The target was a STAS domain-containing protein from Mycobacteriales.

Target sequence: MSRAEFELQTGPEPTPVEVTVTGEVDASNVVDFDRSVRELPGERPMILHLSSVKYLDSAGFAALDRLFADNQIVIVLSPTSFMYRVAELMCMPIHHDVEAARRALRNGAG

Starting nanobody, numbered sequentially along the chain: EVQLVESGGGLVQPGGSLTLSCAASGFTLSVRGTAWYRQAPGKKRELVAGIPRDGETEYDDSVKGRFTISRDNAKNSVYLQMNSLRAEDTAVYYCARSLLDRDGRLKRVWGQGTLVTVSS

Every structure and binding effect described here was predicted by computation, and none was measured.

## Trial 1: Arg105→His

The first substitution was Arg105→His, in the binder's CDR3 loop, where the arginine rested against the target's His95. The result was a predicted gain, and this variant became the running best.

The histidine still packed on His95, but now hydrogen-bonded to it as well and reached the target's Ala100. A compact, polar ring probably suited this spot better than a long, flexible cation.

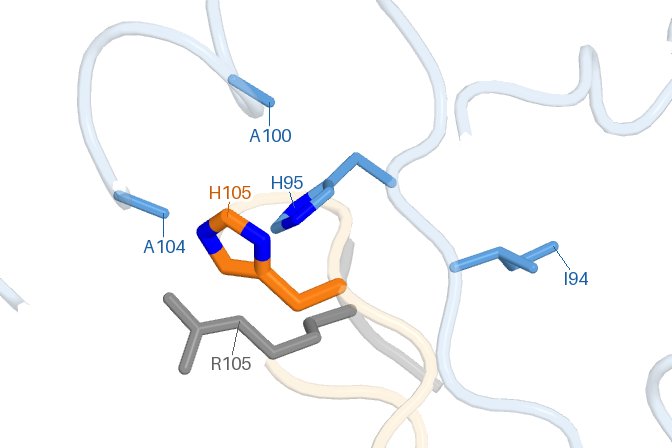
Arg105→His, with the old side chain in gray, the new one in orange, and target residues Ile94, His95, Ala100 and Ala104 in blue. Dashes in these pictures mark polar contacts in a single prediction; only those that persist from model to model count as bonds in the text.

## Trial 2: Asp54→Lys and Leu106→Phe

Next, two binder loops changed at once. In CDR2, Asp54 made a backbone hydrogen bond to the target's Arg85. In CDR3, Leu106 lay against the target's Tyr84, Ala87, Glu88 and Ile94, pairing backbones with Ile94.

With lysine and phenylalanine in their places came a large predicted loss, and the binder could not be reliably placed. Lysine might have repelled Arg85, or the ring might have been too bulky; this trial could not separate the two.

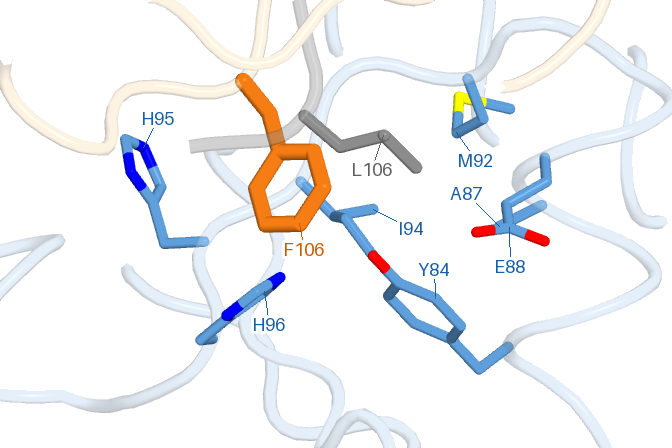
Leu106→Phe, overlaid on the earlier pose, among target residues including Tyr84, Ala87, Glu88 and Ile94.

## Trial 3: Leu106→Phe

What about Leu106→Phe alone, at that same patch between the target's helix and its Ile94? Again the predicted loss was large, with no dependable binding arrangement.

So phenylalanine was enough to do the damage. Both side chains are hydrophobic, which pointed to shape: a broad, rigid ring might have pushed the neighboring backbones out of hydrogen-bonding range.

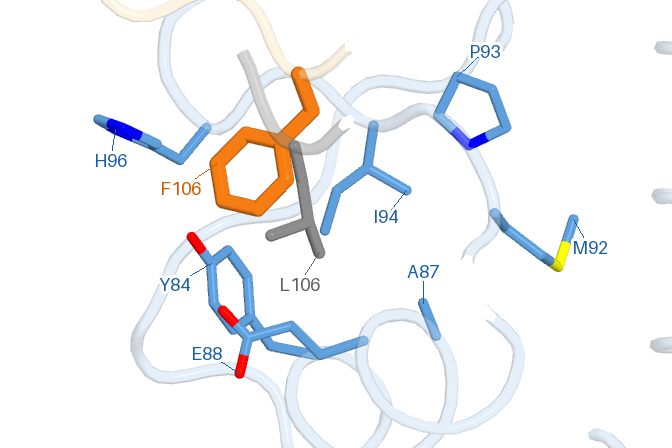
Leu106→Phe beside target residues including Tyr84, Ala87, Glu88 and Ile94.

## Trial 4: Glu58→Met and Arg108→Ile

Here two charged binder residues became hydrophobic. Glu58, in CDR2, had leaned on the target's Leu89, while Arg108, in CDR3, had formed a salt bridge with the target's Asp65 and lain along Cys91 and Pro93.

The pair brought a large predicted loss, and no trustworthy complex emerged. Isoleucine could not have kept the salt bridge, a plausible cause, although the methionine might have contributed.

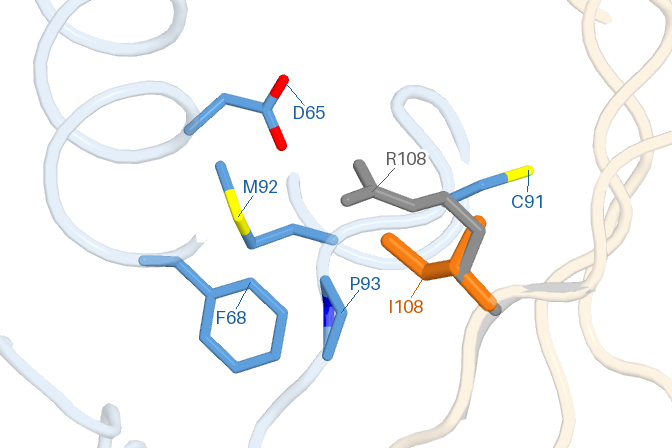
Arg108→Ile, overlaid on the earlier pose, near target Asp65, Phe68, Cys91 and Pro93.

## Trial 5: Pro52→Leu and Ser98→Ala

The binder's Pro52, in CDR2, touched the target's Leu89, and its Ser98, in CDR3, touched the target's Glu88 and Cys91. Changing them to leucine and alanine gave a predicted gain, and both were carried forward.

Leu52 spread across Arg85, Glu88 and Leu89 on the target's helix, while Ala98 kept only Cys91. Elsewhere, binder Asp54 and Glu56 gained salt bridges to Arg85, and framework Tyr37 packed on target Met90, though Leu106 lost touch with target Tyr84. Better coverage of the helix was a likely reason, but neither substitution could take the credit alone.

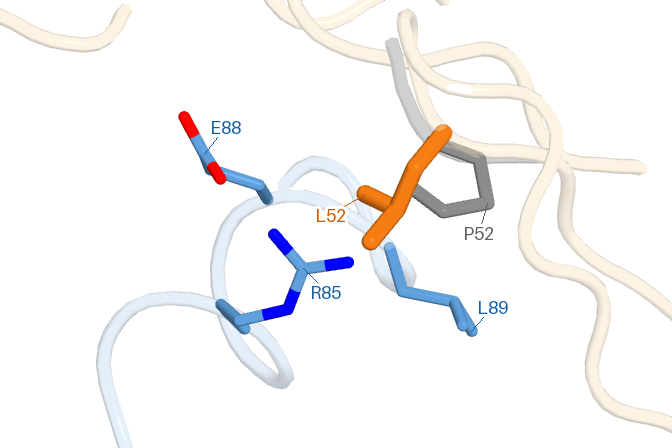
Pro52→Leu beside target Arg85, Glu88 and Leu89.

## Trial 6: Asp54→Glu and Arg108→Lys

Both of these substitutions preserved charge at a salt bridge: binder Asp54 paired with target Arg85, and binder Arg108 with target Asp65, besides touching Cys91 and Pro93.

A large predicted loss followed, leaving the binder's position uncertain. Lysine is shorter than arginine and lacks its flat, multiply hydrogen-bonding tip, so charge alone might not have sufficed at 108. That remained an inference, since position 54 changed too.

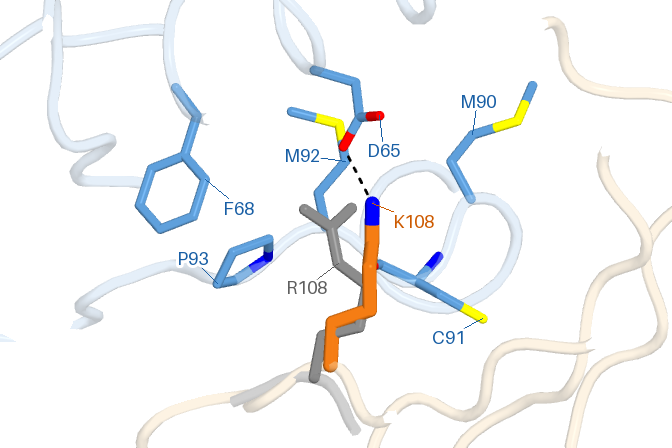
Arg108→Lys near target Asp65, Phe68, Cys91 and Pro93.

## Trial 7: Ala96→Val and Leu106→Ile

Within CDR3, Ala96 sat against the target's Cys91, and Leu106 against its Glu88 and Ile94. Valine and isoleucine at these positions produced a large predicted loss.

There was no reliable complex to inspect. Both newcomers branch right next to the backbone, and either might have crowded a closely fitted surface.

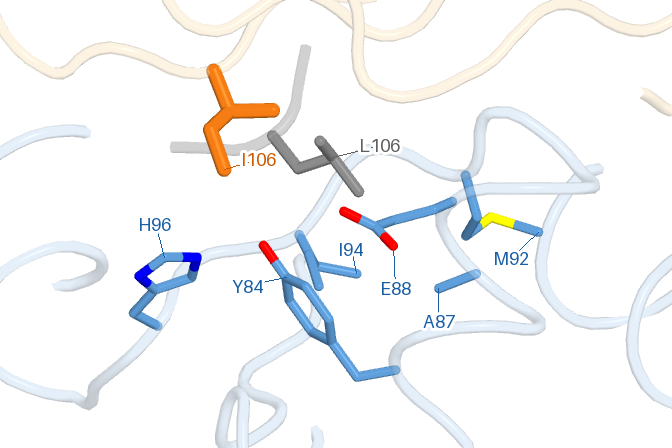
Leu106→Ile, overlaid on the earlier pose, near target Tyr84, Ala87, Glu88 and Ile94.

## Trial 8: Asp54→Glu and Glu56→Val

Back in CDR2, Asp54 and Glu56 both formed salt bridges with the target's Arg85. One was lengthened to glutamate and the other became valine. Together they yielded a predicted gain and entered the running best.

Glu54 kept its bridge, though it came near the like-charged target Glu88, and Val56 only grazed Arg85 and Leu89. Binder His105 also lost its hydrogen bond to target His95 and its contact with Ala100. These contacts did not explain the gain. Still, glutamate was evidently acceptable at 54 here, which shifted suspicion in trial 6 toward the lysine.

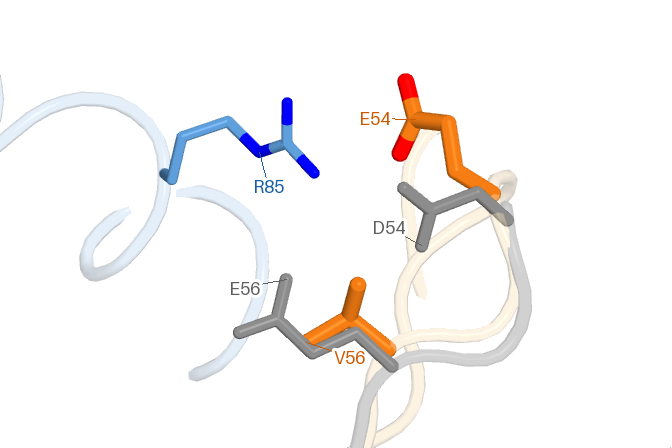
Asp54→Glu and Glu56→Val beside target Arg85.

## Trial 9: Ala96→Pro and Asp103→Arg

In CDR3, proline replaced the Ala96 that met target Cys91, and arginine replaced Asp103, which only brushed the target's Ala100 and Arg103. The predicted loss was large, and the binder found no convincing placement.

Proline might have distorted the backbone at the base of the loop, or the new arginine might have been repelled by the target's own Arg103.

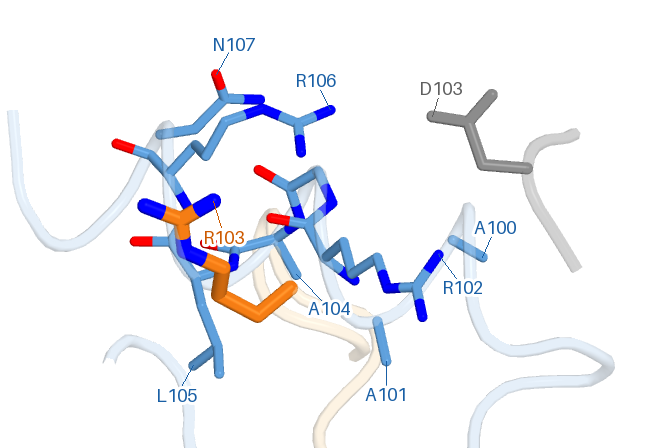
Binder Asp103→Arg, overlaid on the earlier pose, beside the target stretch from Ala100 to Asn107.

## Trial 10: Glu54→Tyr

The binder's Glu54 had mixed surroundings, attracted by target Arg85 and close to the negative Glu88. Glu54→Tyr removed its charge, and the outcome was a large predicted loss.

The tyrosine made no consistent contact with the target. With valine already at 56, this substitution removed the remaining salt bridge to Arg85, which apparently mattered more than any relief from repulsion.

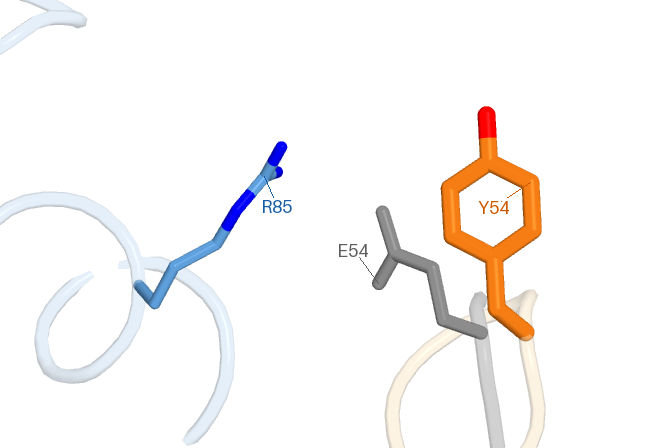
Glu54→Tyr beside target Arg85.

## Trial 11: His105→Asn

By now the binder's His105 simply rested on the target's His95. His105→Asn left predicted binding essentially unchanged, and the running best kept histidine.

Asparagine hydrogen-bonded to both the backbone and side chain of target His96, and binder Asp103 added a backbone hydrogen bond there. Meanwhile, binder Leu100 and Gly104 lost their contacts with His96, and Leu52 slipped off target Arg85. The new and lost interactions seemed to cancel.

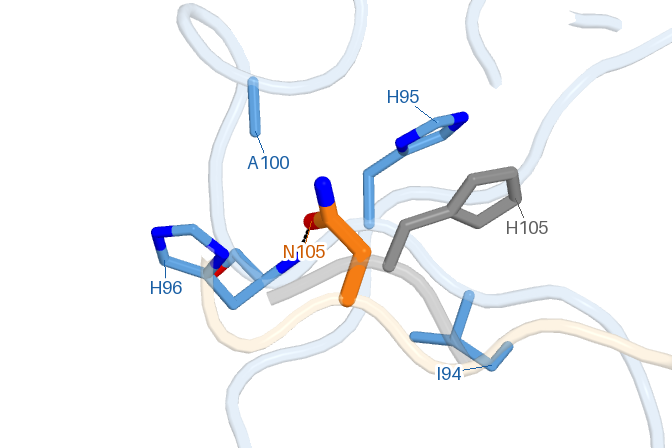
His105→Asn near target Ile94, His95, His96 and Ala100.

## Trial 12: Arg32→Tyr

Over in CDR1, Arg32 lay against the target's Glu88 and formed a salt bridge with it. Arg32→Tyr, on its own, caused a large predicted loss.

No well-defined complex remained. Tyrosine offers a packing surface but no positive charge, so pairing with Glu88 was probably an important anchor.

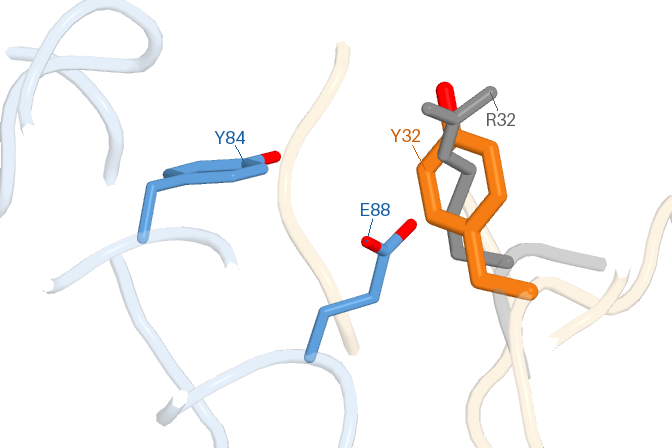
Arg32→Tyr beside target Tyr84 and Glu88.

## Trial 13: Ala98→Gly

Ala98→Gly took away the methyl group with which this CDR3 residue touched the target's Cys91. The prediction showed neither a clear gain nor a clear loss, so alanine stayed.

Glycine hardly reached Cys91, suggesting that the methyl contact had contributed little.

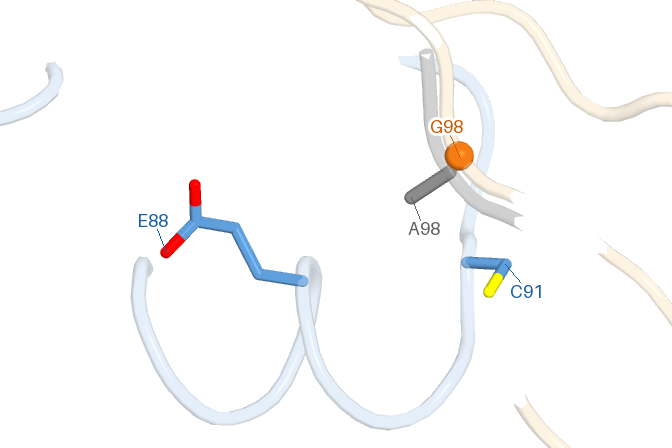
Ala98→Gly beside target Glu88 and Cys91.

## Trial 14: Ala98→Val

Ala98→Val went the other way, adding bulk at the same contact with target Cys91. This time there was a large predicted loss, with no credible docking arrangement.

Taken together with glycine, the result suggested a size limit. The binder's position 98 apparently needed to leave room for the target to approach.

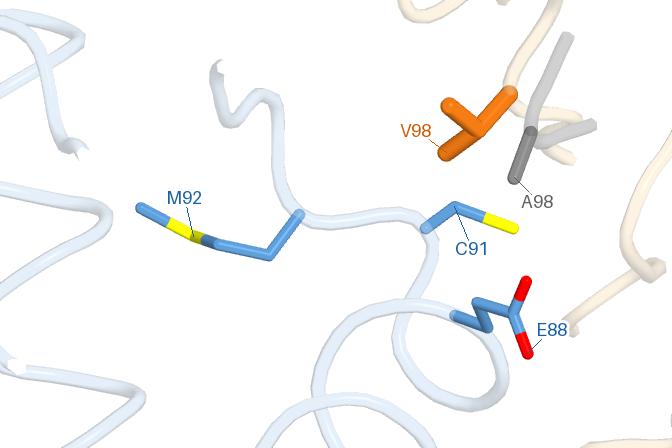
Ala98→Val, overlaid on the earlier pose, near target Glu88, Cys91 and Met92.

## Trial 15: Thr57→Asn and Leu106→Ile

Thr57, in CDR2, just skimmed the target's Leu89, while the binder's Leu106 packed against target Glu88 and Ile94. Substituting asparagine and isoleucine led to a large predicted loss.

Yet Asn57 still skimmed Leu89, and Ile106 kept the packing and the backbone bond to Ile94, even adding target Tyr84. The contacts therefore offered no explanation. Isoleucine was the common factor with trial 7, though it had not been tested alone.

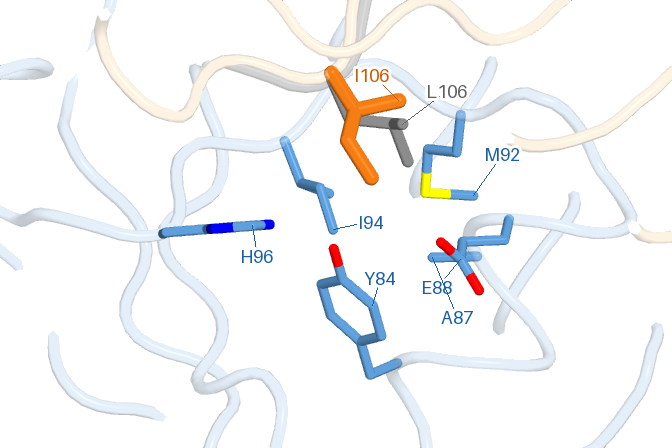
Leu106→Ile near target Tyr84, Ala87, Glu88 and Ile94.

## Trial 16: Val56→Ile and Ala96→Gly

One binder side chain grew and another vanished. Val56, at the fringe of target Arg85 and Leu89, became isoleucine, and Ala96, against target Cys91, became glycine. The combination suffered a large predicted loss.

The binding geometry was left unresolved. Glycine might have cost the Cys91 contact and loosened the base of CDR3, but an effect of the isoleucine could not be excluded.

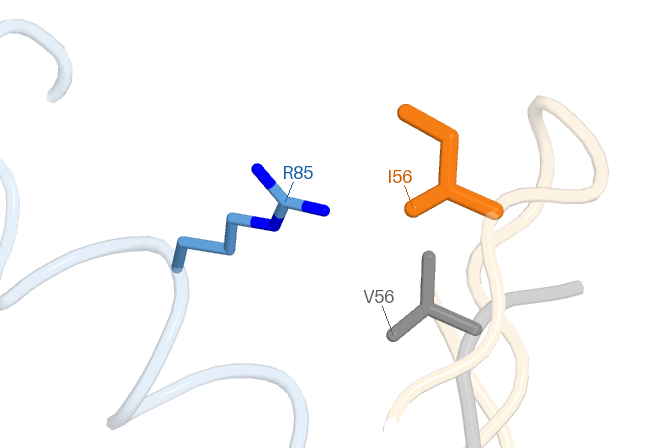
Val56→Ile beside target Arg85.

## Trial 17: Gly33→Ala and Leu106→Phe

Gly33, in CDR1, made only glancing contact with the target's Glu88 and Cys91. It became alanine, while Leu106, on target Glu88 and Ile94, again became phenylalanine. The result was a large predicted loss, without a reliable complex.

Phenylalanine had done as much by itself in trial 3, so little could be concluded about the alanine beyond its failure to compensate.

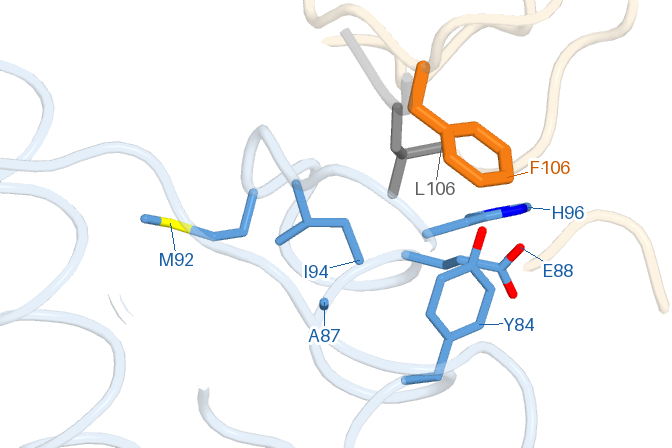
Leu106→Phe, overlaid on the earlier pose, beside target Tyr84, Ala87, Glu88 and Ile94.

## Trial 18: Leu52→Val

Leu52→Val shortened the CDR2 side chain that spanned the target's Arg85, Glu88 and Leu89. That gave a predicted loss, though not a large one.

Valine held on to Glu88 and Leu89 but no longer reached Arg85. Leucine's extra length thus seemed useful, consistent with a contribution to the gain in trial 5.

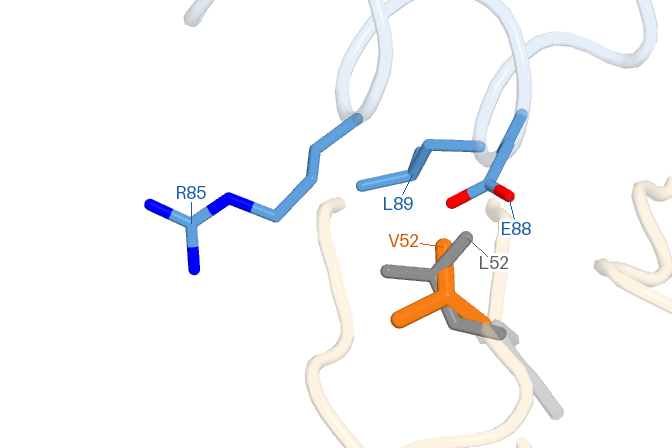
Leu52→Val beside target Arg85, Glu88 and Leu89.

## Trial 19: Ala96→Leu and Asp103→Trp

Two CDR3 residues were enlarged: Ala96, against target Cys91, became leucine, and Asp103, lightly touching the target's Ala100 and Arg103, became tryptophan. A large predicted loss resulted, and the binder could not be positioned with confidence.

Crowding at Cys91 was one possible cause. Every replacement of Ala96 had accompanied a large predicted loss, but always alongside a second substitution.

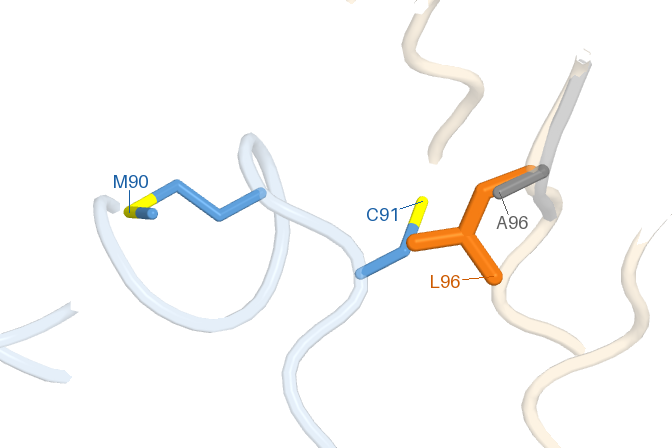
Ala96→Leu, overlaid on the earlier pose, beside target Met90 and Cys91.

## The overall best and what the predictions favored

The overall best was the variant from trial 8, carrying Pro52→Leu, Asp54→Glu, Glu56→Val, Ser98→Ala and Arg105→His. It showed a large predicted gain over the start, with moderate confidence in the modelled interface.

Its sequence: EVQLVESGGGLVQPGGSLTLSCAASGFTLSVRGTAWYRQAPGKKRELVAGILREGVTEYDDSVKGRFTISRDNAKNSVYLQMNSLRAEDTAVYYCARALLDRDGHLKRVWGQGTLVTVSS

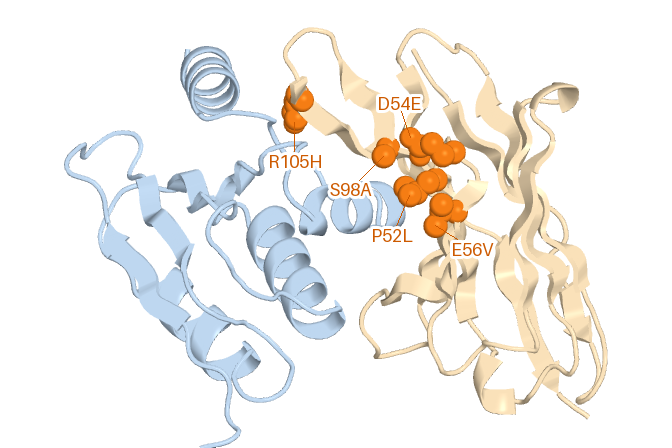
The whole final complex, with the target in pale blue, the binder in pale orange, and side chains that differ from the start as orange spheres.

So what did this target want from a binder? First, the predictions favored matched charges: arginine at binder position 32 for target Glu88, an acidic residue at 54 for target Arg85, and probably arginine at 108 for target Asp65, although that position only changed in paired substitutions.

Second, they favored closely fitted packing. That meant leucine at binder position 52 across the target's helix, and leucine at 106, where the backbone paired with target Ile94. Facing target Cys91, they favored alanine or glycine at 98 and, less certainly, alanine at 96. At 105, a compact polar residue, histidine or asparagine, suited the target's His95 and His96. The framework's Tyr37 and Leu47 also met target Met90, but were never varied.

The changes to avoid, on these predictions, were tyrosine in place of the charges at 32 or 54, phenylalanine and possibly isoleucine at 106, and branched bulk at 98. Even among hydrophobic side chains, length and shape appeared to matter.